Substitutions in a minibinder designed against ScpB

The target is the bacterial SMC-Scp complex subunit ScpB.

Target sequence: MEDERLKSAAEAILFAAGQSVPLGGIAKALGVSDKAAKELLEELKREYDRANRGIRLVQMENEYQMLSRGDYIEYIRRIIRGTSSAFMSQAALETLAIVAYRQPVTRSDVEFIRGVSSSSSLDLLIERGLVRPGEKLDIPGRPMGYETTGEFLKLMNLETLTDLPDFETFSEGLQLRLGENTEVENG

Starting binder: DPEDEFREILSDEELEEAREKGLLQLLALFLMAYRIIRRRSGEGEDDEEEVARFIRENYREVMRRR

Folding the sequences together gives this model.
Amino acid sequence: MEDERLKSAAEAILFAAGQSVPLGGIAKALGVSDKAAKELLEELKREYDRANRGIRLVQMENEYQMLSRGDYIEYIRRIIRGTSSAFMSQAALETLAIVAYRQPVTRSDVEFIRGVSSSSSLDLLIERGLVRPGEKLDIPGRPMGYETTGEFLKLMNLETLTDLPDFETFSEGLQLRLGENTEVENG
Amino acid sequence: DPEDEFREILSDEELEEAREKGLLQLLALFLMAYRIIRRRSGEGEDDEEEVARFIRENYREVMRRR
Repeated sequence: MEDERLKSAAEAILFAAGQSVPLGGIAKALGVSDKAAKELLEELKREYDRANRGIRLVQMENEYQMLSRGDYIEYIRRIIRGTSSAFMSQAALETLAIVAYRQPVTRSDVEFIRGVSSSSSLDLLIERGLVRPGEKLDIPGRPMGYETTGEFLKLMNLETLTDLPDFETFSEGLQLRLGENTEVENG
Repeated sequence: DPEDEFREILSDEELEEAREKGLLQLLALFLMAYRIIRRRSGEGEDDEEEVARFIRENYREVMRRR
């Protein structure tokens, strides 16, 4: 009974927020530990997945977001015109593809793969909410690693990142490109 | 721009299906990723024909989301 009330409260929070919500914020609002909140949210997510409803719960790192299910996008588009229906420039799309398939990546990784400066295209993707800084990488210089967001999954109509076509194969291909950047005489 | 590129690869019905399912951006990303990987392989000249073939062969898999 109490767990069901808390689960319904979490659902209401996610519905009212209309964007991603940090797990810690949900936990504080519910008056429970992060672990307990996570268990409730994962149970809620499974319930939506099994019920085949029109909505789903997506997790991105330590944030959760309520989204419509992709199966119904054609109905949604008949009423709600996409605000980002314009196709991205080639530079932005190229940068996004690199981040999407090989995250986490640094700015220099993107520039190496593309062979040109990429600061503006990466900043544009960040401004649009498709890419975000993640964590500093545990390599010399501790550069910022970049990753895609829940808005990216929404734009691509994907449930999870690994649903990207040929995800592992293309990720490996891009990793080989980065190996060339960091190659050493005995590497 | 990506939609124009797909007009030479997919039928009008396939393109409309992708648009209605909201998968045009995903196809554009997939195409771009493939081009990036191919470019590292050192060949970009006749890539347009190979890209077109790759998309045709993989279109159904992309459209078959979980």

All structures and binding outcomes here are computed with a model, and none is measured.

The first mutant of the binder has tyrosine in place of Leu23, valine in place of Leu29 and glutamate in place of Arg40. Its predicted affinity is lower than that of the starting design. The shorter Val29 still meets the target's Leu96, Ala97 and Met156 but no longer reaches Leu93 or Phe152. Tyr23 rests against target Asn157. Glu40 forms a salt bridge with target Arg177 but lies near the like-charged Glu180, trading one repulsion for another.

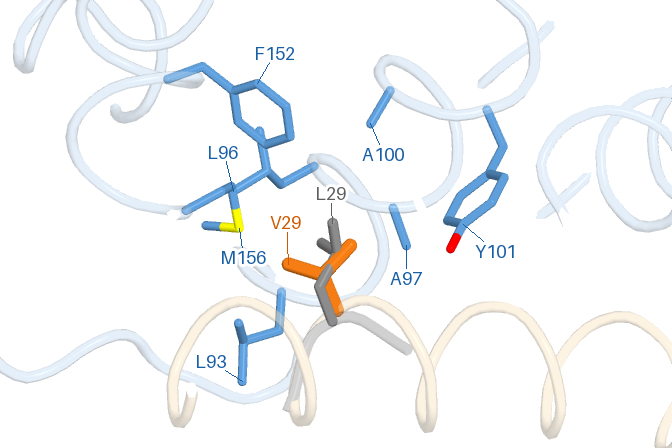
Valine in place of Leu29 near target Leu93, Leu96, Ala97 and Met156, with the old side chain gray, the new one orange and target residues blue. Only one of the repeated predictions is pictured each time, with dashes for its possible hydrogen bonds; the description keeps to bonds found in a majority of the models.

With aspartate in place of Arg19, tyrosine in place of Lys21, isoleucine in place of Gly22 and asparagine in place of Arg66, predicted affinity is much lower, and the model cannot place the binder reliably. Gly22 occupies a loop that skims target residues Leu155 through Asn157, so a branched side chain may crowd the site or strain the turn.

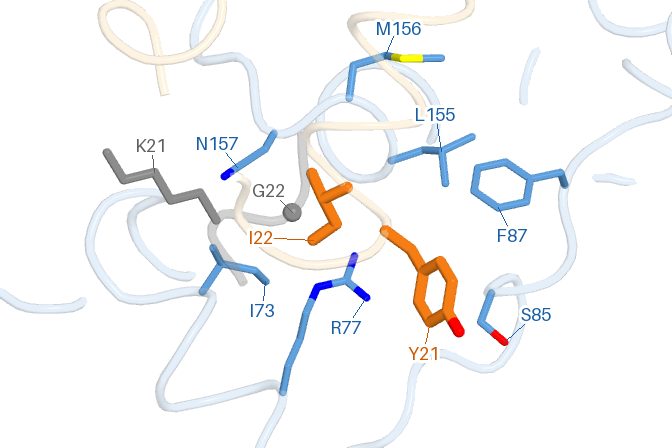
Tyrosine in place of Lys21 and isoleucine in place of Gly22, overlaid on the earlier pose near target Ile73, Arg77 and Asn157.

Glycine in place of Leu24, lysine in place of Arg40 and alanine in place of Phe54 give a mutant that is far inferior by the score. Lys40 lacks the salt bridge to target Glu180, and Ala54 gives up an aromatic contact with target Phe170. Removing two large hydrophobic side chains may also loosen the binder's fold.

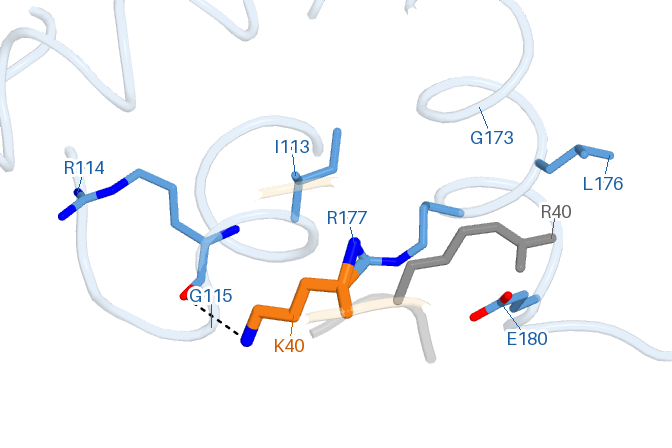
Lysine in place of Arg40, with target Arg177 and Glu180.

The next mutant carries glutamine in place of Lys21, glycine in place of Ala28, proline in place of Leu29 and glutamine in place of Arg65. It is computed to be strongly unfavorable, with no dependable binding mode. Adjacent glycine and proline residues probably disrupt the binder's third helix where it meets target Leu93, Leu96 and Ala97.

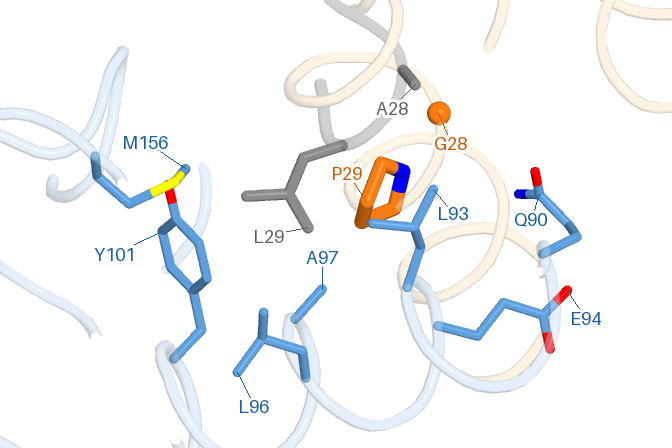
Proline in place of Leu29 and glycine in place of Ala28, near target Leu93, Leu96 and Ala97.

For isoleucine in place of Pro2, valine in place of Leu29 and glycine in place of Ala33, predicted affinity is higher, and this mutant replaces the starting design as the current lead. Ile2 packs against target Leu93, whereas the proline met Phe87. Binder residues Ala28 and Met32 gain contacts with target Leu93 and Gln90, respectively, while Gly33 loses the alanine's packing with target Tyr101 and Phe170. Smaller residues may let the helix settle differently, but Val29 also appeared in the first mutant, and no single substitution can be credited.

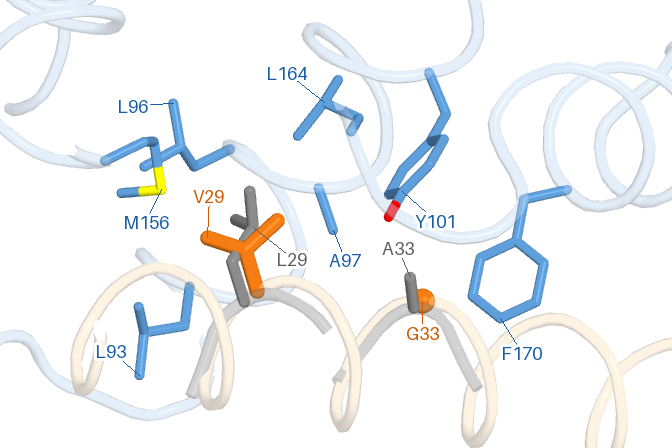
Valine in place of Leu29 and glycine in place of Ala33, facing target Leu96, Ala97, Tyr101 and Phe170.

A mutant with isoleucine in place of Leu23, leucine in place of Ile36 and methionine in place of Arg39 is inferior to the current lead by the score. Neutral Met39 cannot keep the salt bridge with target Glu94. Leu36 retains target Ile98 and adds a backbone hydrogen bond to Arg177, but loses Glu94 and Leu174. Weaker anchoring around Glu94 is a plausible cause.

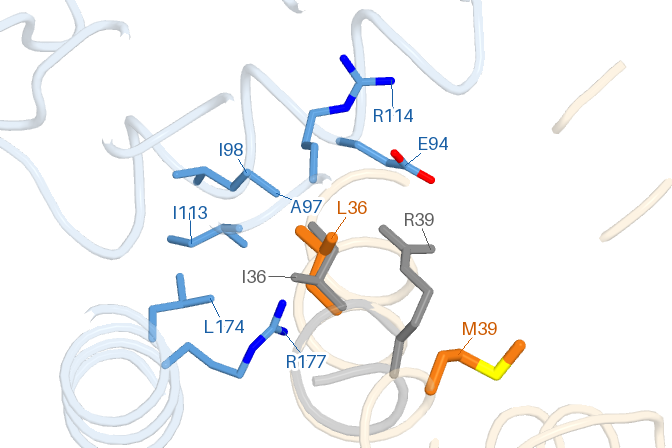
Leucine in place of Ile36 and methionine in place of Arg39, with target Glu94, Ile98 and Leu174.

Predicted affinity is far lower with glutamate in place of Asp1, phenylalanine in place of Gln25 and serine in place of Ile36. The binder's position becomes uncertain. Serine is likely too small and polar to cover target Ile98 and Leu174, and a rigid ring may fit poorly where Gln25 lay against target Leu155.

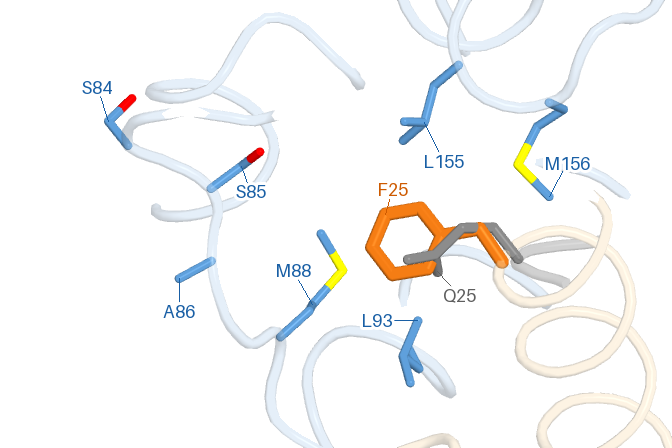
Phenylalanine in place of Gln25, near target Ala86, Met88 and Leu155.

Glutamine in place of Tyr34, threonine in place of Arg35 and histidine in place of Ile36 are together computed to be highly unfavorable, and the model finds no convincing complex. Polar groups replace the side chains that covered target Phe170 and Ile98, which probably leaves those greasy surfaces without suitable partners.

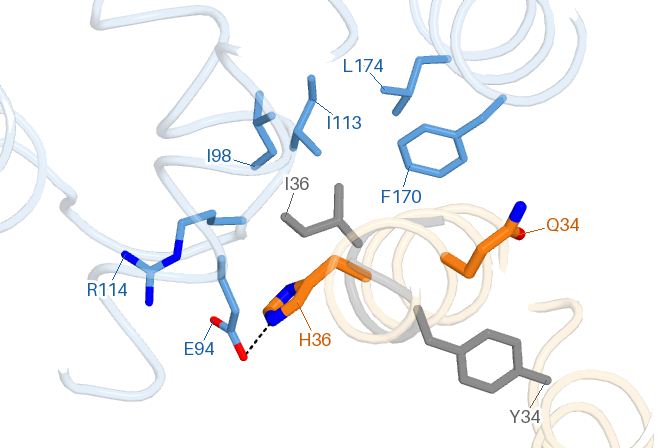
Histidine in place of Ile36 and glutamine in place of Tyr34, with target Ile98, Leu174 and Phe170.

The mutant with alanine in place of Lys21, serine in place of Phe30 and glutamate in place of Arg40 is superior by the score and becomes the current lead. Ala21 preserves the hydrogen bond to target Asn157, which uses the binder's backbone. Ser30 keeps target Pro165 but releases Asp166 and Phe170. Glu40 exchanges the arginine's packing and hydrogen bonds for a salt bridge with target Arg102, while binder residues Ile36 and Arg39 gain contacts with target Ile113. Glu40 had a different partner in the first mutant, so its value may depend on how the helix sits.

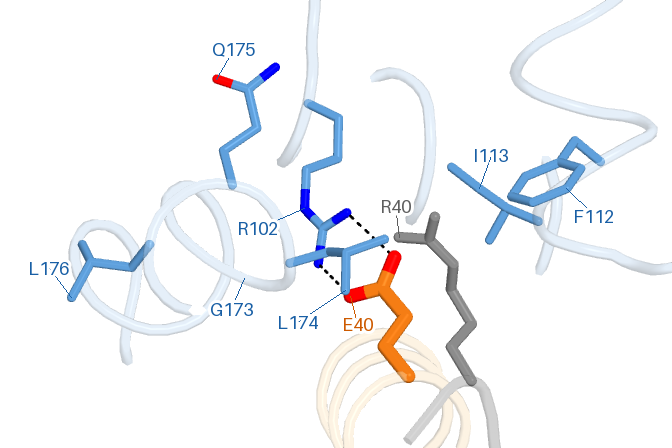
Glutamate in place of Arg40, with target Arg102 and Ile113.

Tyrosine in place of Leu23, leucine in place of Met32 and tyrosine in place of Ile37 leave predicted affinity essentially unchanged, and they are not carried forward. Leu32 meets the same target residues as the methionine, Leu93 and Glu94. Tyr23 lies against target Asn157, and Tyr37 keeps target Phe170 while trading Gly173 for Thr169.

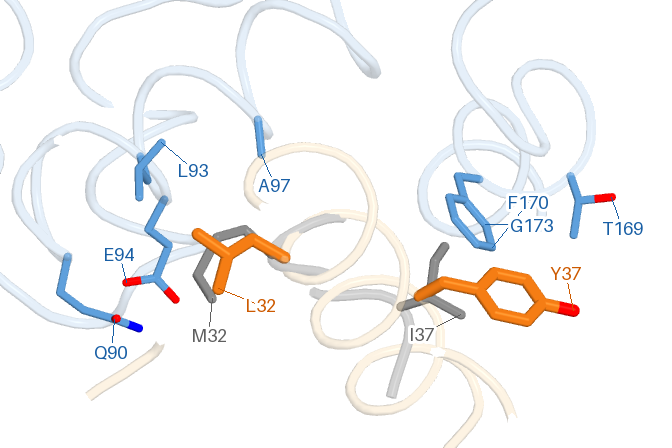
Leucine in place of Met32 and tyrosine in place of Ile37, with target Leu93, Glu94, Thr169 and Phe170.

With tyrosine in place of Glu3, asparagine in place of Ser30 and lysine in place of Ile36, the binder is markedly inferior by the score and cannot be positioned with confidence. Lys36 would bring a charge to the hydrophobic patch of target Ile98 and Ile113, near Arg102 and Arg114. That mismatch is a likely contributor.

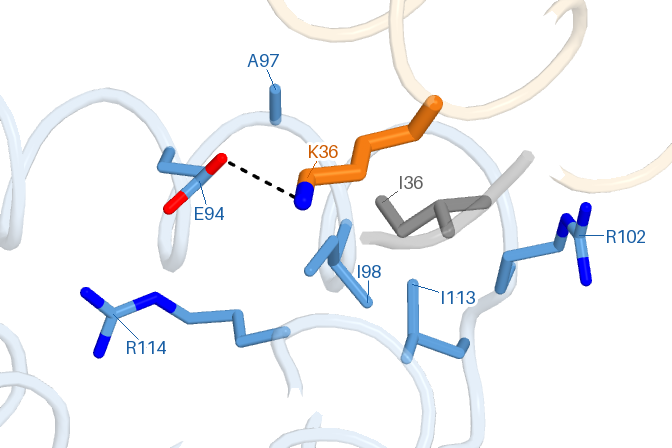
Lysine in place of Ile36, near target Ile98, Ile113, Arg102 and Arg114.

A mutant combining tyrosine in place of Leu23, phenylalanine in place of Tyr34, tyrosine in place of Ile37 and asparagine in place of Ser41 is computed to be favorable and takes over as the current lead. Phe34 and Tyr37 both pack against target Phe170, Tyr23 meets target Asn157, and the binder's Gln25 adds a contact with target Met156. Asn41 has no persistent partner. Both new tyrosines appeared in the mutant that made no difference, which points to Phe34, Asn41 or the retention of Met32, although the contacts do not distinguish among them.

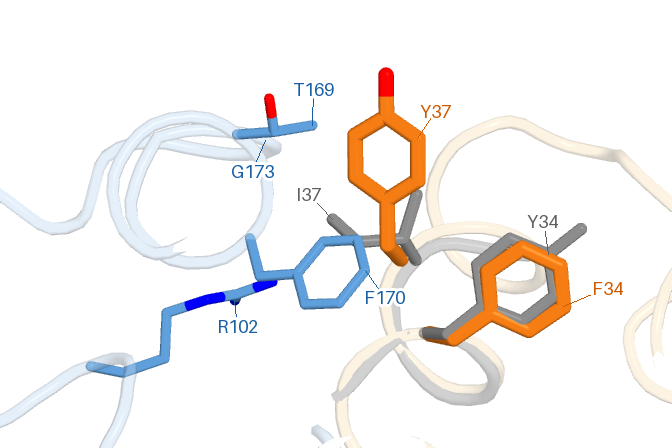
Tyrosine in place of Ile37 and phenylalanine in place of Tyr34, with target Thr169 and Phe170.

Predicted affinity is lower for leucine in place of Phe6, methionine in place of Gln25, leucine in place of Met32 and histidine in place of Tyr37. Leu32 and His37 retain their predecessors' partners. Met25 packs against target Met88, Leu93 and Leu155 but cannot reproduce the glutamine's hydrogen bonds to the backbone of Ala86 and Met88. Target Phe87 also loses contact with binder positions 2, 3, 6 and 24, suggesting that this target loop is held less firmly.

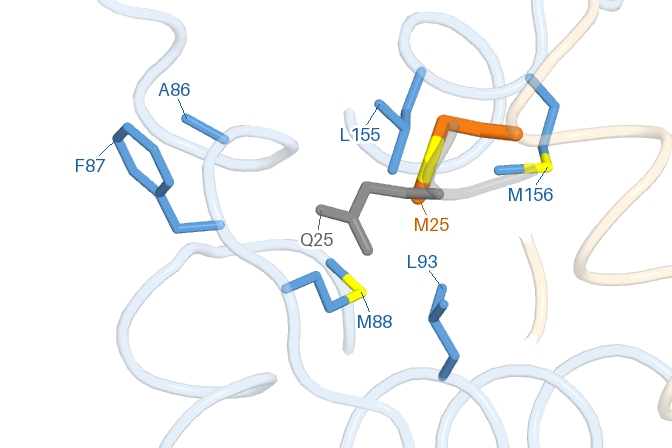
Methionine in place of Gln25, with target Ala86, Phe87, Met88 and Leu93.

Glutamine in place of Ile2, phenylalanine in place of Ser30 and leucine in place of Val62 prove far inferior by the score. Gln2 gains a hydrogen bond to the backbone of target Met88 but leaves Leu93. The binder's Phe6 loses target Phe87, and its Arg65 loses a hydrogen bond to the backbone of target Asp163. Phe30 regains target Asp166 and Phe170, but its bulk may shift the binder at the expense of other contacts.

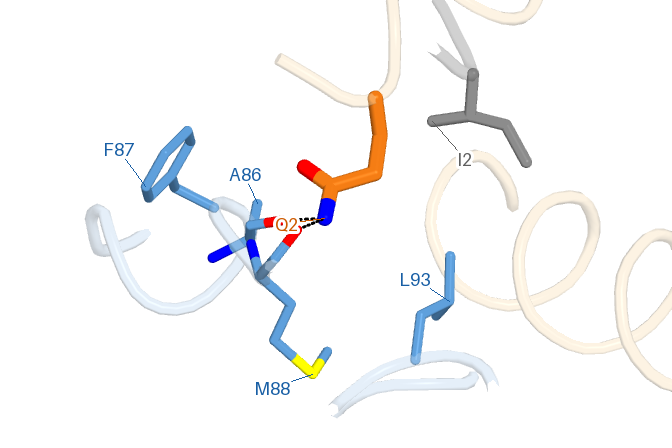
Glutamine in place of Ile2, with the earlier binder overlaid on the new pose beside target Phe87, Met88 and Leu93.

Isoleucine in place of Phe6, leucine in place of Phe34 and valine in place of Phe54 are computed to be unfavorable. Ile6 still reaches target Phe87 and Leu34 still reaches target Phe170, but Val54 loses Phe170. The smaller aliphatic groups probably cover these target rings less well than phenylalanines do.

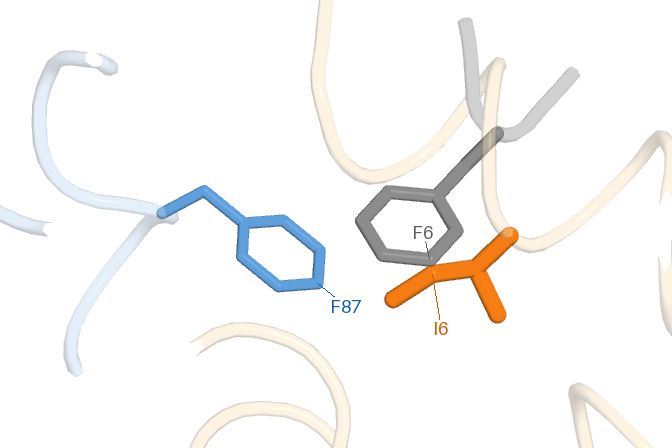
Isoleucine in place of Phe6, beside target Phe87.

With tyrosine in place of Ile2, isoleucine in place of Phe6 and lysine in place of Leu26, predicted affinity is much lower. Tyr2 adds a hydrogen bond to target Gln90, but Ile6 loses target Phe87. Lys26 loses target Pro165 and brings a charge beside Met156 and Leu158, a probable mismatch. Hydrogen bonds from binder Ala21 to target Asn157 and from binder Gln25 to target Ala86 also disappear.

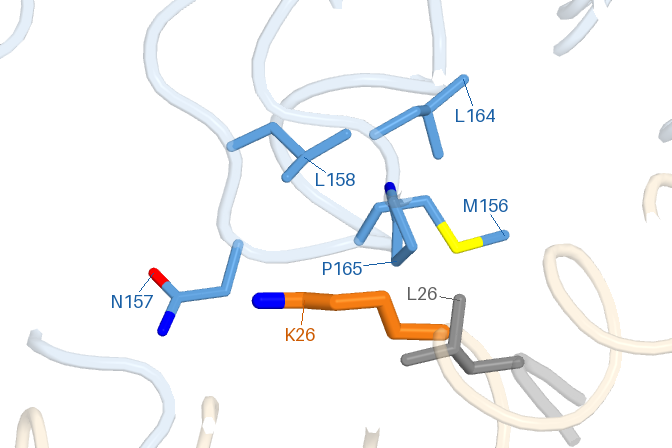
Lysine in place of Leu26, with target Met156, Leu158 and Pro165.

The best design overall is the current lead, which carries Ile2, Ala21, Tyr23, Val29, Ser30, Gly33, Phe34, Tyr37, Glu40 and Asn41. Its interface is modelled with confidence, and its predicted affinity is much higher than that of the starting design.

Final binder: DIEDEFREILSDEELEEAREAGYLQLLAVSLMGFRIYRRENGEGEDDEEEVARFIRENYREVMRRR

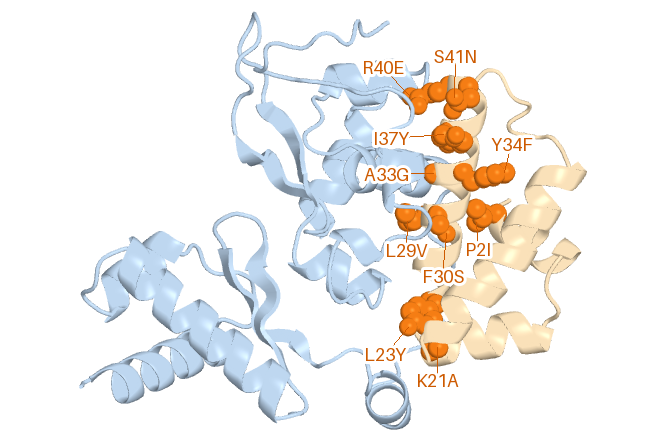
The final complex, with the target pale blue, the binder pale orange and the side chains that differ from the start as orange spheres.

Because substitutions were made in groups, preferences at single positions are inferences. The predictions favor a largely hydrophobic third helix, with binder Leu26 against target Met156, Leu158 and Pro165, Val29 against Leu96 and Ala97, and Ile36 against Ile98 and Ile113. They favor small residues at binder positions 30 and 33, aromatic rings at 34, 37 and 54 around target Phe170, and Ile2 and Phe6 against target Phe87. The preferred polar anchors are binder Gln25 on the backbone of target Ala86 and Met88, Arg39 with target Glu94, and Glu40 with target Arg102. The predictions argue against polar or charged residues at binder positions 26 and 36, proline within the third helix, bulk at Gly22, and smaller replacements for Phe6 and Phe54.